# Reading an antibody interface on YffB, change by change

How does one antibody surface satisfy charged, polar and greasy groups at once? That was the problem posed by this site on YffB, a protein from Burkholderiales. Its lysines and polar loops offered partners for salt bridges and hydrogen bonds, at the cost of shedding water, while nearby leucines and alanines offered nonpolar surface.

Target: MKLYGIPNCDSVKKARAALTERGLAHEFHDFKKAGVPESHLDAWLAAAGWEVLLNRKGTSWRALPEATRDAVVDAATARAAMLLQASLIKRPVIEWPDGCITVGLDALR

Starting antibody Fv: VH: EVQLQESGAELVRPGTSVKMSCKAAGYTFTDYDIGWVKQRPGHGLEWIGDITPSTGSTNYNEKFKGKATLTADTSSSTAYMQLSSLTSEDSALYYCAREVEGGSFYFDYWGQGTLVTVSA VL: DIVMTQSPASLSASVGETVTITCRASENLLSFLTWYQQKQGKSPQLLVYNAARLAEGVPSRFSGSGSGTQFSLKINSLQPEDFGSYYCQHNVGVPITFGTGTKLEIK

Backbone model:
């Protein structure tokens, strides 16, 4: 099981604490330290869709110029933005042992 | 009232090591990364690396791998940087800074700097 | 590495003038560009983040603009306390890089 995110983010902290409480081992990928892995991002986009994966509620999204936000309209444009700024990716992304991919905390409730 | 208090100036010999500290106050130390920045006269600002105190995870500028070692002690809310195999090129002012995510990642509070002088 | 080039490298201006400093990035940053001010003998201080957002306590005579690869910092009605050095910074990849710097001297 592998978690992807930014370790200082509240949702990532909650997810890691929940896994530890359940005795579930995981690897953690820090977007800020190790970057956004392109092939994994492609898999996440295919599995969840770009609209689910895009973090529209975060300050990174609000920081974009309006014309730039309006230009994010499909998987390719969302992918380009997420590669430039990892905080545009909704966190955590979880790759489960069965190959399932989930985005956010709902899978741990 | 966020404060980053760095350790005092160091006068050291070539070939030795120095370890400097950055004590955080006024916020939850484990919620933010600490970055380290080198400044030499005429050379601007160079990012050395950063550390995530809650996990101990580090990231280094390739230029400083093998030169700098970043650590953190969460019980004392203190980040450390050790510089090894000192040369005159290491004579500089070294800042610690708190890194935040507010759109992009940037440094919102800086320490006062630690002056390192390597006497050749 | 993303190269951050500032111009001018140095600048002299009188109190009350308006000045503009530019930062050019070798790669698209979208709007993820930060400006720092460093007064003589002091630490850098956050001035502008996300290209155009003023940090808390920064006077409104400062404004940032730009996106993509071209960014500007404008100082209206220059004051004596504005002299010092200005640096842009990106954090869209590793390593984080700073601009080459602009030294602002008050005549």
């Amino acid at each position: 099981m592998k978690l992807y995110g930014i370790p200082n983010c509240d949702s990532v902290k909650k997810a890691r604490a929940a896994l530890t409480e359940r005795g579930l081992a995981h690897e953690f990928h820090d977007f800020k330290k190790a970057g956004v892995p392109e092939s994994h991002l492609d898999a996440w986009l295919a599995a969840a869709g770009w609209e689910v994966l895009l973090n529209r509620k975060g300050t990174s999204w609000r920081a974009l110029p309006e014309a730039t936000r309006d230009a994010v309209v499909d998987a390719a444009t969302a992918r380009a933005a997420m590669l430039l700024q990892a905080s545009l990716i909704k966190r955590p992304v979880i790759e489960w042992p069965d190959g399932c991919i989930t985005v956010g905390l709902d899978a741990l409730r | 009232e966020v404060q980053l208090q760095e350790s005092g100036a160091e006068l050291v010999r070539p070939g030795t090591s120095v370890k400097m500290s950055c004590k955080a106050a006024g916020y939850t130390f484990t919620d933010y990364d600490i970055g380290w920045v080198k400044q030499r006269p005429g050379h601007g600002l160079e990012w050395i690396g950063d550390i995530t105190p809650s996990t101990g995870s580090t990231n280094y500028n390739e230029k400083f791998k093998g030169k700098a070692t970043l650590t953190a002690d969460t019980s004392s809310s203190t980040a450390y940087m050790q510089l090894s195999s000192l040369t005159s090129e290491d004579s500089a002012l070294y800042y610690c800074a708190r890194e935040v995510e507010g759109g992009s990642f940037y440094f919102d509070y800086w320490g006062q700097g630690t002056l390192v002088t390597v006497s050749a | 590495d993303i190269v951050m080039t500032q111009s001018p490298a140095s600048l002299s201006a009188s109190v009350g003038e308006t000045v503009t400093i530019t930062c050019r990035a070798s790669e698209n940053l979208l709007s993820f560009l930060t400006w720092y001010q460093q007064k003589q003998g002091k630490s850098p201080q956050l001035l502008v983040y996300n290209a155009a957002r003023l940090a808390e306590g920064v006077p409104s005579r400062f404004s940032g603009s730009g996106s993509g690869t071209q960014f500007s910092l404008k100082i209206n009605s220059l004051q004596p306390e504005d002299f010092g050095s200005y640096y842009c910074q990106h954090n869209v990849g590793v390593p984080i890089t700073f601009g080459t710097g602009t030294k602002l001297e008050i005549k």

Residues were numbered sequentially along each chain. Every complex here was a computed model, and every binding outcome a prediction drawn from it, with nothing measured.

At the start, heavy-chain D31, D33, D50 and E99 formed salt bridges among target K13, K32 and K33. Light-chain L30 and F32 lay across the patch containing target L64, A81, L84 and Q85. Each mutant was built from, and compared with, the best design so far, the incumbent.

## Heavy-chain S104M and light-chain R53I

With S104M/R53I, the first mutant ranked far better and became the incumbent. In CDR-H3, serine 104 had only grazed target Q85, whereas methionine settled against target S60. In CDR-L2, an arginine near target R62 gave way to an isoleucine resting on target P65. Added nonpolar contact and one less positive charge plausibly helped, though neither change was tested alone.

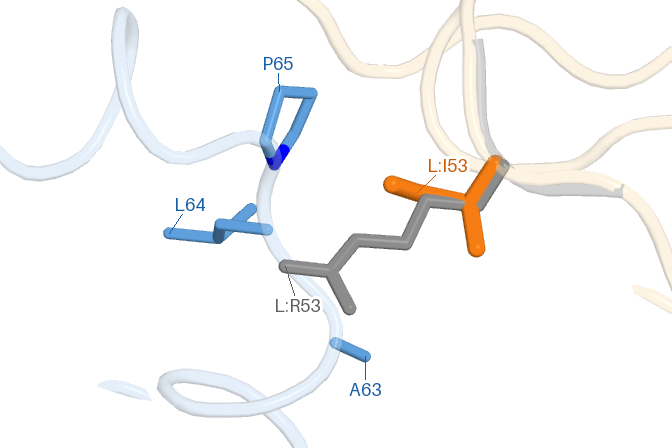
Light-chain R53I near target A63, L64 and P65, with the old binder laid onto the new pose, the old side chain gray, the new one orange and the target blue. These views use one predicted model apiece and draw its polar contacts as dashes; the description keeps to bonds found in a majority of the models.

## Light-chain L30M and A52E

L30M/A52E was superior by the score, and both changes were carried forward. Methionine kept the leucine's contacts with the helical target residues A81 and L84. Glutamate lay against target P65, which alanine had hardly reached, and light-chain S31 joined it there. Fuller coverage of that proline may have contributed.

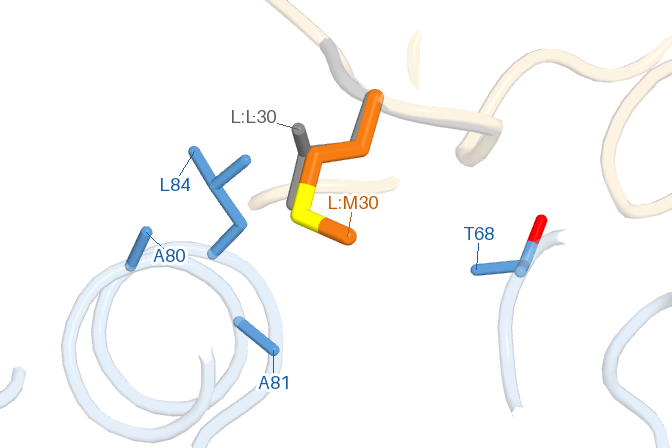
Light-chain L30M beside target T68, A80, A81 and L84.

## Heavy-chain S54G/G102N and light-chain N50F

The S54G/G102N/N50F mutant ranked far worse. Three hydrogen bonds disappeared: from heavy-chain S54 to target N8, from the heavy-chain G102 backbone to target S87, and from light-chain N50 to the target A63 backbone. Phenylalanine covered target A63 and L64, but its ring could not replace an amide's hydrogen bond, and new salt bridges elsewhere evidently did not compensate.

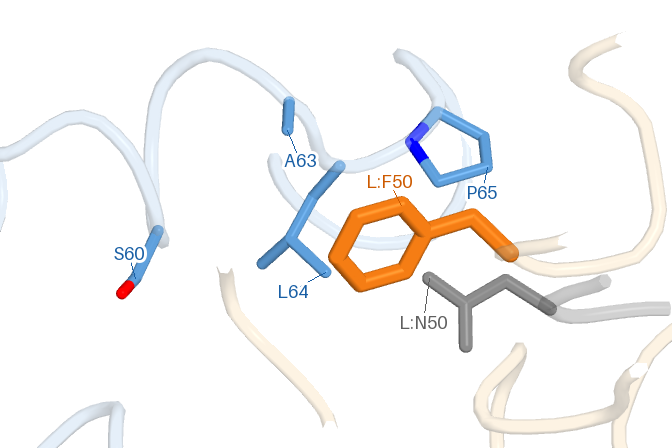
Light-chain N50F with target S60, A63, L64 and P65.

## Heavy-chain M104S and light-chain F32I

M104S/F32I was greatly inferior by the score. Heavy-chain M104 had rested on target S60, and the CDR-L1 phenylalanine had spanned target L64, L84 and Q85. With both side chains smaller, the mutant had no reliable placement on the target, so lost packing was only a likely explanation.

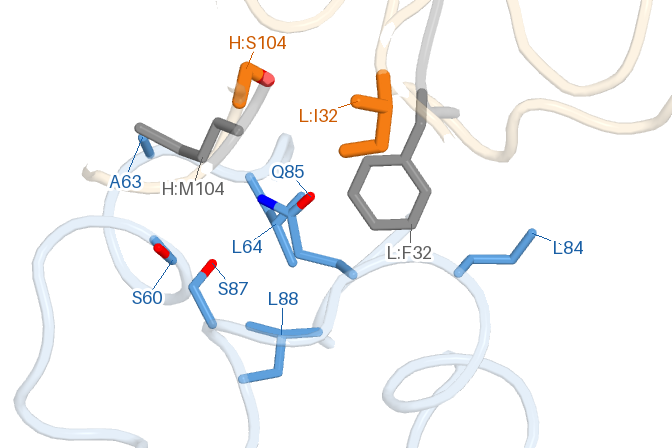
Light-chain F32I and heavy-chain M104S among target S60, L64, L84 and Q85.

## Heavy-chain D31S/Y32H

D31S/Y32H ranked about level with the incumbent, which stayed. These CDR-H1 side chains only brushed target N8, before and after. The aspartate's original salt bridge to target K13 had already faded, so there was apparently little to lose.

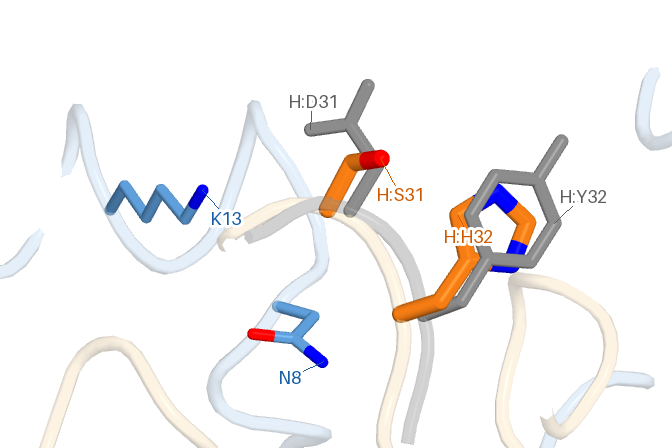
Heavy-chain D31S/Y32H near target N8 and K13.

## Heavy-chain T55V and light-chain S31V/G93R

T55V/S31V/G93R ranked better, and this mutant became the incumbent. The changed residues did not explain why. Heavy-chain V55 remained marginal to target P7, light-chain R93 found no lasting partner, and light-chain V31 gave up the serine's packing on target P65 and hydrogen bond to T68.

The gain may have been indirect. Heavy-chain D50 acquired a salt bridge to target K32, and heavy-chain T30 and T52 engaged target N8, although heavy-chain D33 let go of it.

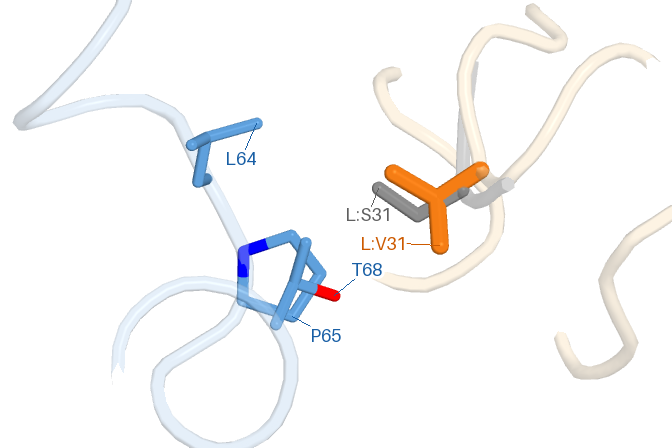
Light-chain S31V beside target L64, P65 and T68.

## Heavy-chain E101T/Y106W and light-chain F32G

By the score, E101T/Y106W/F32G was far inferior. Heavy-chain E101 had leaned on target T59, and heavy-chain Y106 had scarcely met target A63. Glycine removed the entire light-chain ring that covered target L64, L84 and Q85. That loss was the natural suspect, but the mutant's pose was too uncertain to interpret.

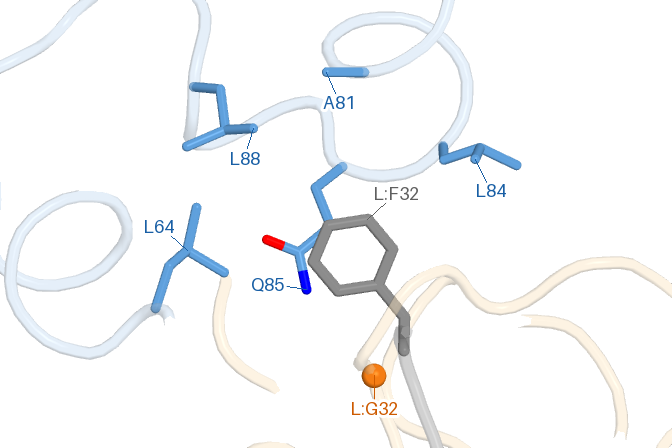
Light-chain F32G facing target L64, A81, L84, Q85 and L88.

## Heavy-chain D31V/S57D and light-chain N28Y

D31V/S57D/N28Y left the ranking essentially unchanged and was not adopted. Heavy-chain position 31 still bonded to target N8 through its backbone, which valine could also supply. Heavy-chain D57 gained contact with target P7 but approached the like charge of target D30. Light-chain Y28 reached target L84 as light-chain M30 lost it, so gains and losses may have cancelled.

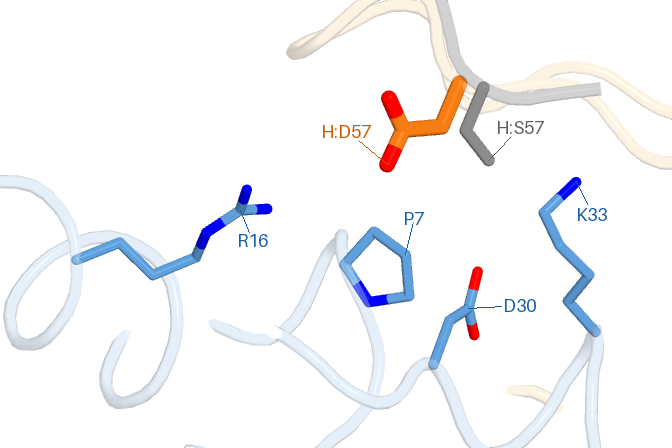
Heavy-chain S57D near target P7, R16, D30 and K33.

## Heavy-chain D33E/S54R

D33E/S54R ranked worse than the incumbent. The longer acid at position 33 preserved the salt bridge to target K32. In CDR-H2, however, arginine dropped the serine's hydrogen bond to target N8 and pressed against target K13. Bringing two positive groups together was a plausible cost.

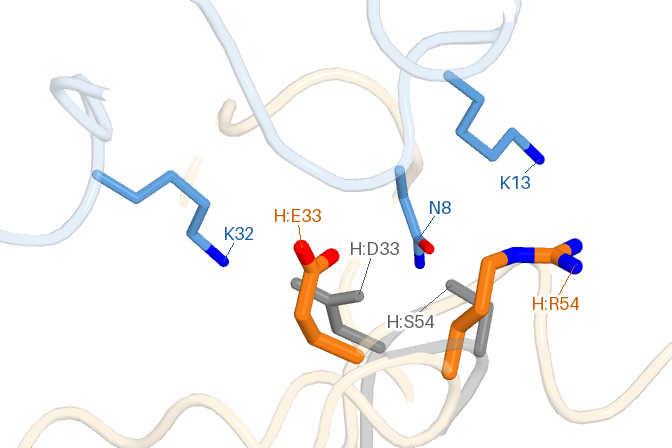
Heavy-chain D33E/S54R with target N8, K13 and K32.

## Heavy-chain D31N/N59W/G102N

The D31N/N59W/G102N mutant was inferior by the score. Position 31 lost its backbone bond to target N8. Tryptophan lay along target K32 and K33 but surrendered the asparagine's hydrogen bond to K33, and the heavy-chain T58 backbone lost that lysine too. Asparagine 102, like glycine, made only glancing contacts. Extra bulk seemed a poor trade for hydrogen bonds.

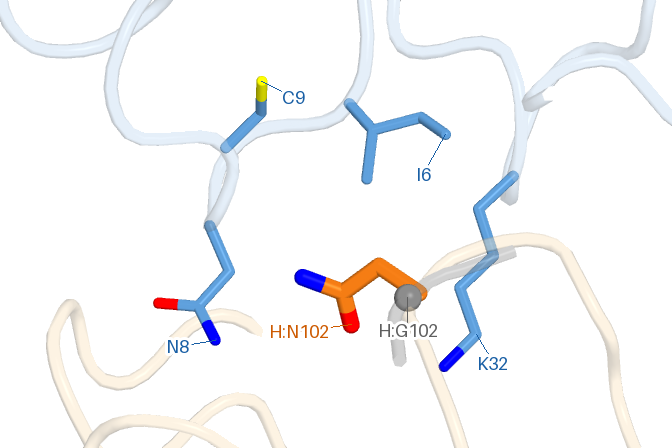
Heavy-chain G102N near target I6, N8, C9 and K32.

## Heavy-chain T30Y/E101L

T30Y/E101L scored much like the incumbent and did not replace it. Position 30 lost its backbone bond to target N8, but heavy-chain D33 picked up that partner. Leucine 101 loosened the contact with target T59, suggesting that this glutamate was dispensable.

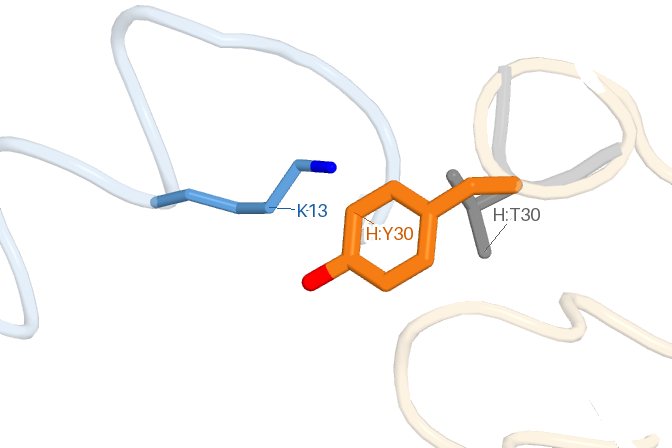
Heavy-chain T30Y beside target K13.

## Heavy-chain S54D/N59H and light-chain V92R

S54D/N59H/V92R ranked far worse. Heavy-chain D54 exchanged the bond to target N8 for a salt bridge to K13, and heavy-chain H59 moved its hydrogen bond from target K33 to D30. Light-chain R92 still touched target L84, now placing a charge beside a leucine. Contacts with target A63 and A80 also vanished. An attractive new ion pair thus did not guarantee a better design.

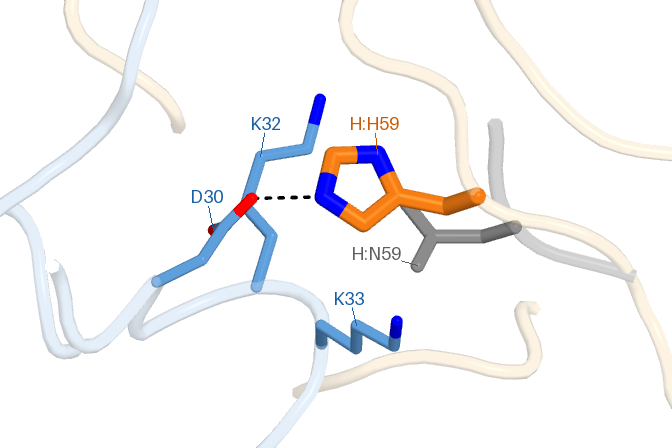
Heavy-chain N59H among target D30, K32 and K33.

## Heavy-chain S57M and light-chain F32H

The score placed S57M/F32H far below the incumbent. Heavy-chain M57 reached target P7, F28 and D30 more firmly than serine had reached anything. Light-chain H32 held target L84 and Q85 but lost L64, and other light-chain contacts with target A63 and A80 went too. A smaller, more polar ring probably suited this greasy patch poorly.

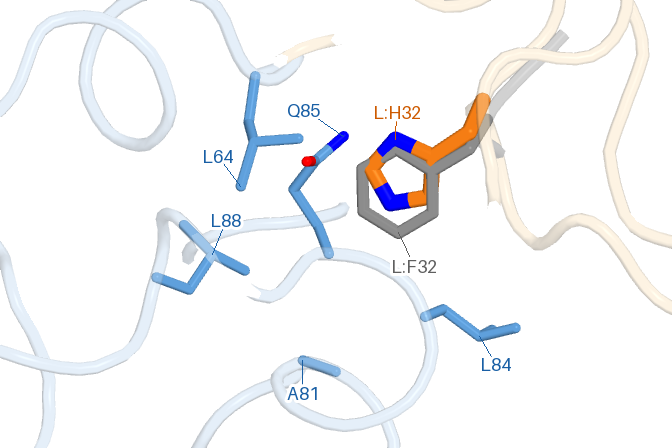
Light-chain F32H facing target L64, A81, L84, Q85 and L88.

## Heavy-chain G102D and light-chain N91G

G102D/N91G proved much inferior by the score. The CDR-H3 aspartate made a new hydrogen bond to target T59, while in CDR-L3 the backbone bond from position 91 to target Q85 disappeared. Heavy-chain backbone bonds to target N8 and K33 broke as well. Removing one glycine and introducing another may have reshaped both loops.

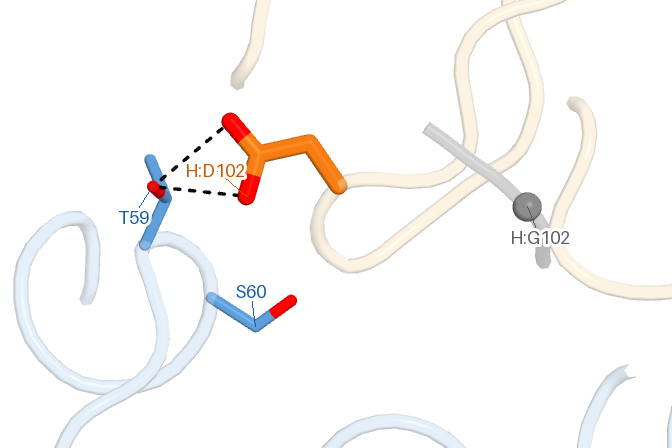
Heavy-chain G102D near target T59 and S60, with the old binder laid onto the new pose.

## Heavy-chain D50P/M104F

D50P/M104F ranked worse. Proline, having no charge, forfeited the salt bridge to target K32. Phenylalanine left the methionine's place on target S60 for target I6, K32, Q85 and A86. That broader contact apparently failed to repay what was lost, though the two changes could not be separated.

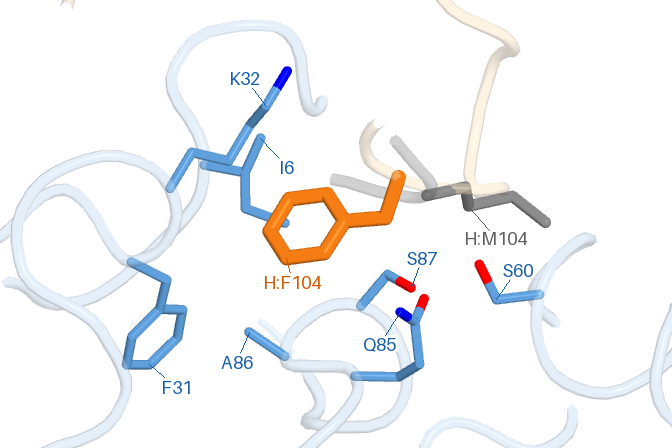
Heavy-chain M104F with target I6, K32, S60, Q85 and A86.

## Heavy-chain S54R/F105L

S54R/F105L came out inferior to the incumbent. This time arginine kept the bond to target N8 and paired with target D10, yet it again sat near target K13. Leucine 105 still lay on target K32, while light-chain N91 lost its bond to target Q85. Repulsion from K13 fitted both arginine mutants, without being isolated in either.

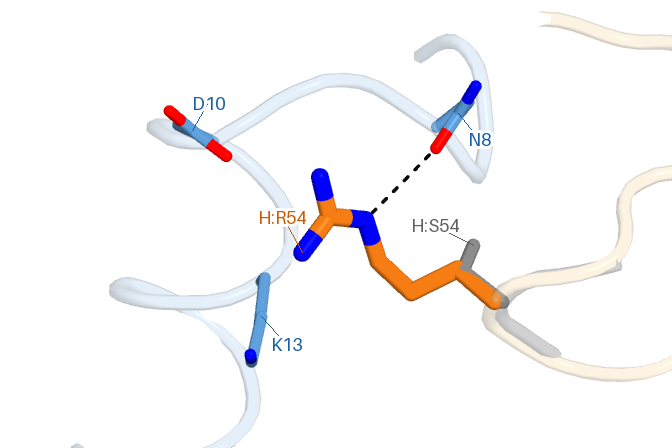
Heavy-chain S54R beside target N8, D10 and K13.

## Heavy-chain S57T and light-chain I53N

S57T/I53N ranked about the same, leaving the incumbent in place. Heavy-chain T57 stayed as peripheral as serine. Light-chain N53 traded packing on target P65 for a hydrogen bond to the target A63 backbone, and light-chain V31 took up contact with the proline. Position 53 therefore did not seem to require a hydrophobic residue.

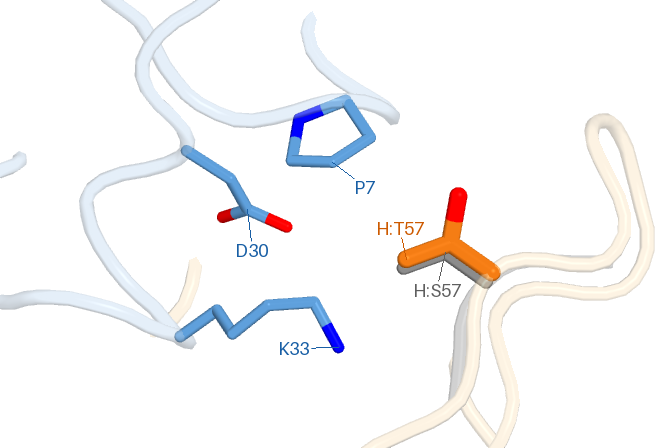
Heavy-chain S57T near target P7, D30 and K33.

## Light-chain N50K/E52G/N91R

The N50K/E52G/N91R mutant ranked far worse. The replaced residues had bonded to the target A63 backbone, rested on target P65 and bonded to target Q85, respectively. No trustworthy pose emerged. Two long cations may have been hard to accommodate where compact neutral amides had sat.

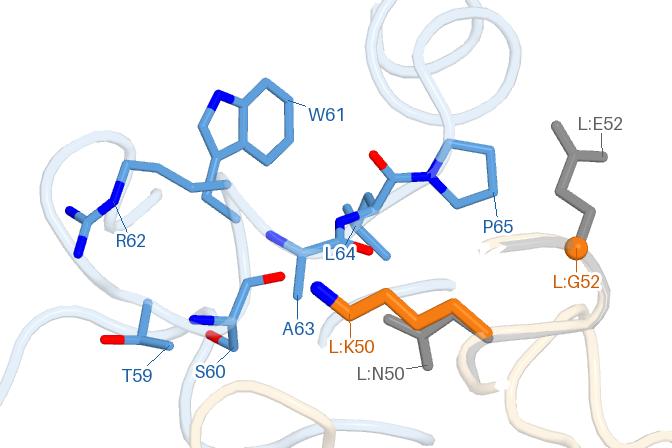
Light-chain N50K/E52G by target T59 through P65, with the mutant laid onto the earlier design's pose.

## The final design

The best design carried heavy-chain T55V/S104M and light-chain L30M/S31V/A52E/R53I/G93R. It ranked far better than the start, and its interface was predicted with confidence.

Final sequence: VH: EVQLQESGAELVRPGTSVKMSCKAAGYTFTDYDIGWVKQRPGHGLEWIGDITPSVGSTNYNEKFKGKATLTADTSSSTAYMQLSSLTSEDSALYYCAREVEGGMFYFDYWGQGTLVTVSA VL: DIVMTQSPASLSASVGETVTITCRASENLMVFLTWYQQKQGKSPQLLVYNAEILAEGVPSRFSGSGSGTQFSLKINSLQPEDFGSYYCQHNVRVPITFGTGTKLEIK

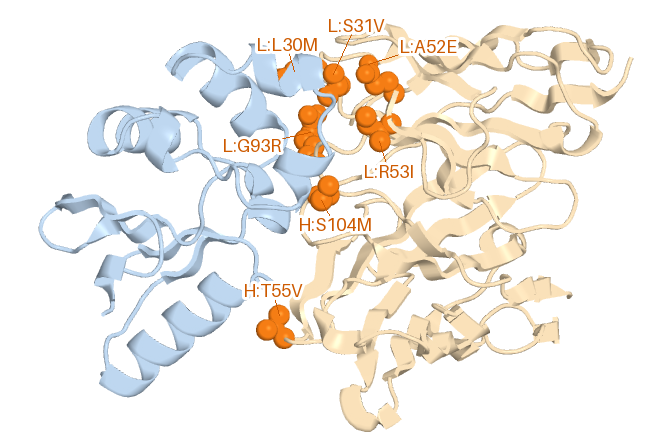
The whole final complex, with the target pale blue, the binder pale orange and the side chains that differed from the start as orange spheres.

## What the target wanted

On the heavy chain, the predictions favored acids at 33, 50 and 99 around target K32, with F105 lying against that lysine. They favored a small neutral hydroxyl at 54 for target N8, an amide at 59 for target K33, glycine at 102, and a flexible methionine at 104 against target S60.

On the light chain, they favored nonpolar cover for the patch around target L64 and L84, supplied by M30, V92 and especially F32, whose three replacements all came in mutants that ranked far worse. Asparagines at 50 and 91 held the bonds to the target A63 backbone and Q85, while E52 and I53 covered target P65. Heavy-chain 31, 57 and 101 and light-chain 53 each tolerated some substitution.

The predictions argued against shrinking the light-chain phenylalanine, putting either charge at heavy-chain 54, adding a side chain at heavy-chain 102, or trading the hydrogen-bonding asparagines for bulk. Because changes always came in groups, these preferences remained inferences about predicted binding.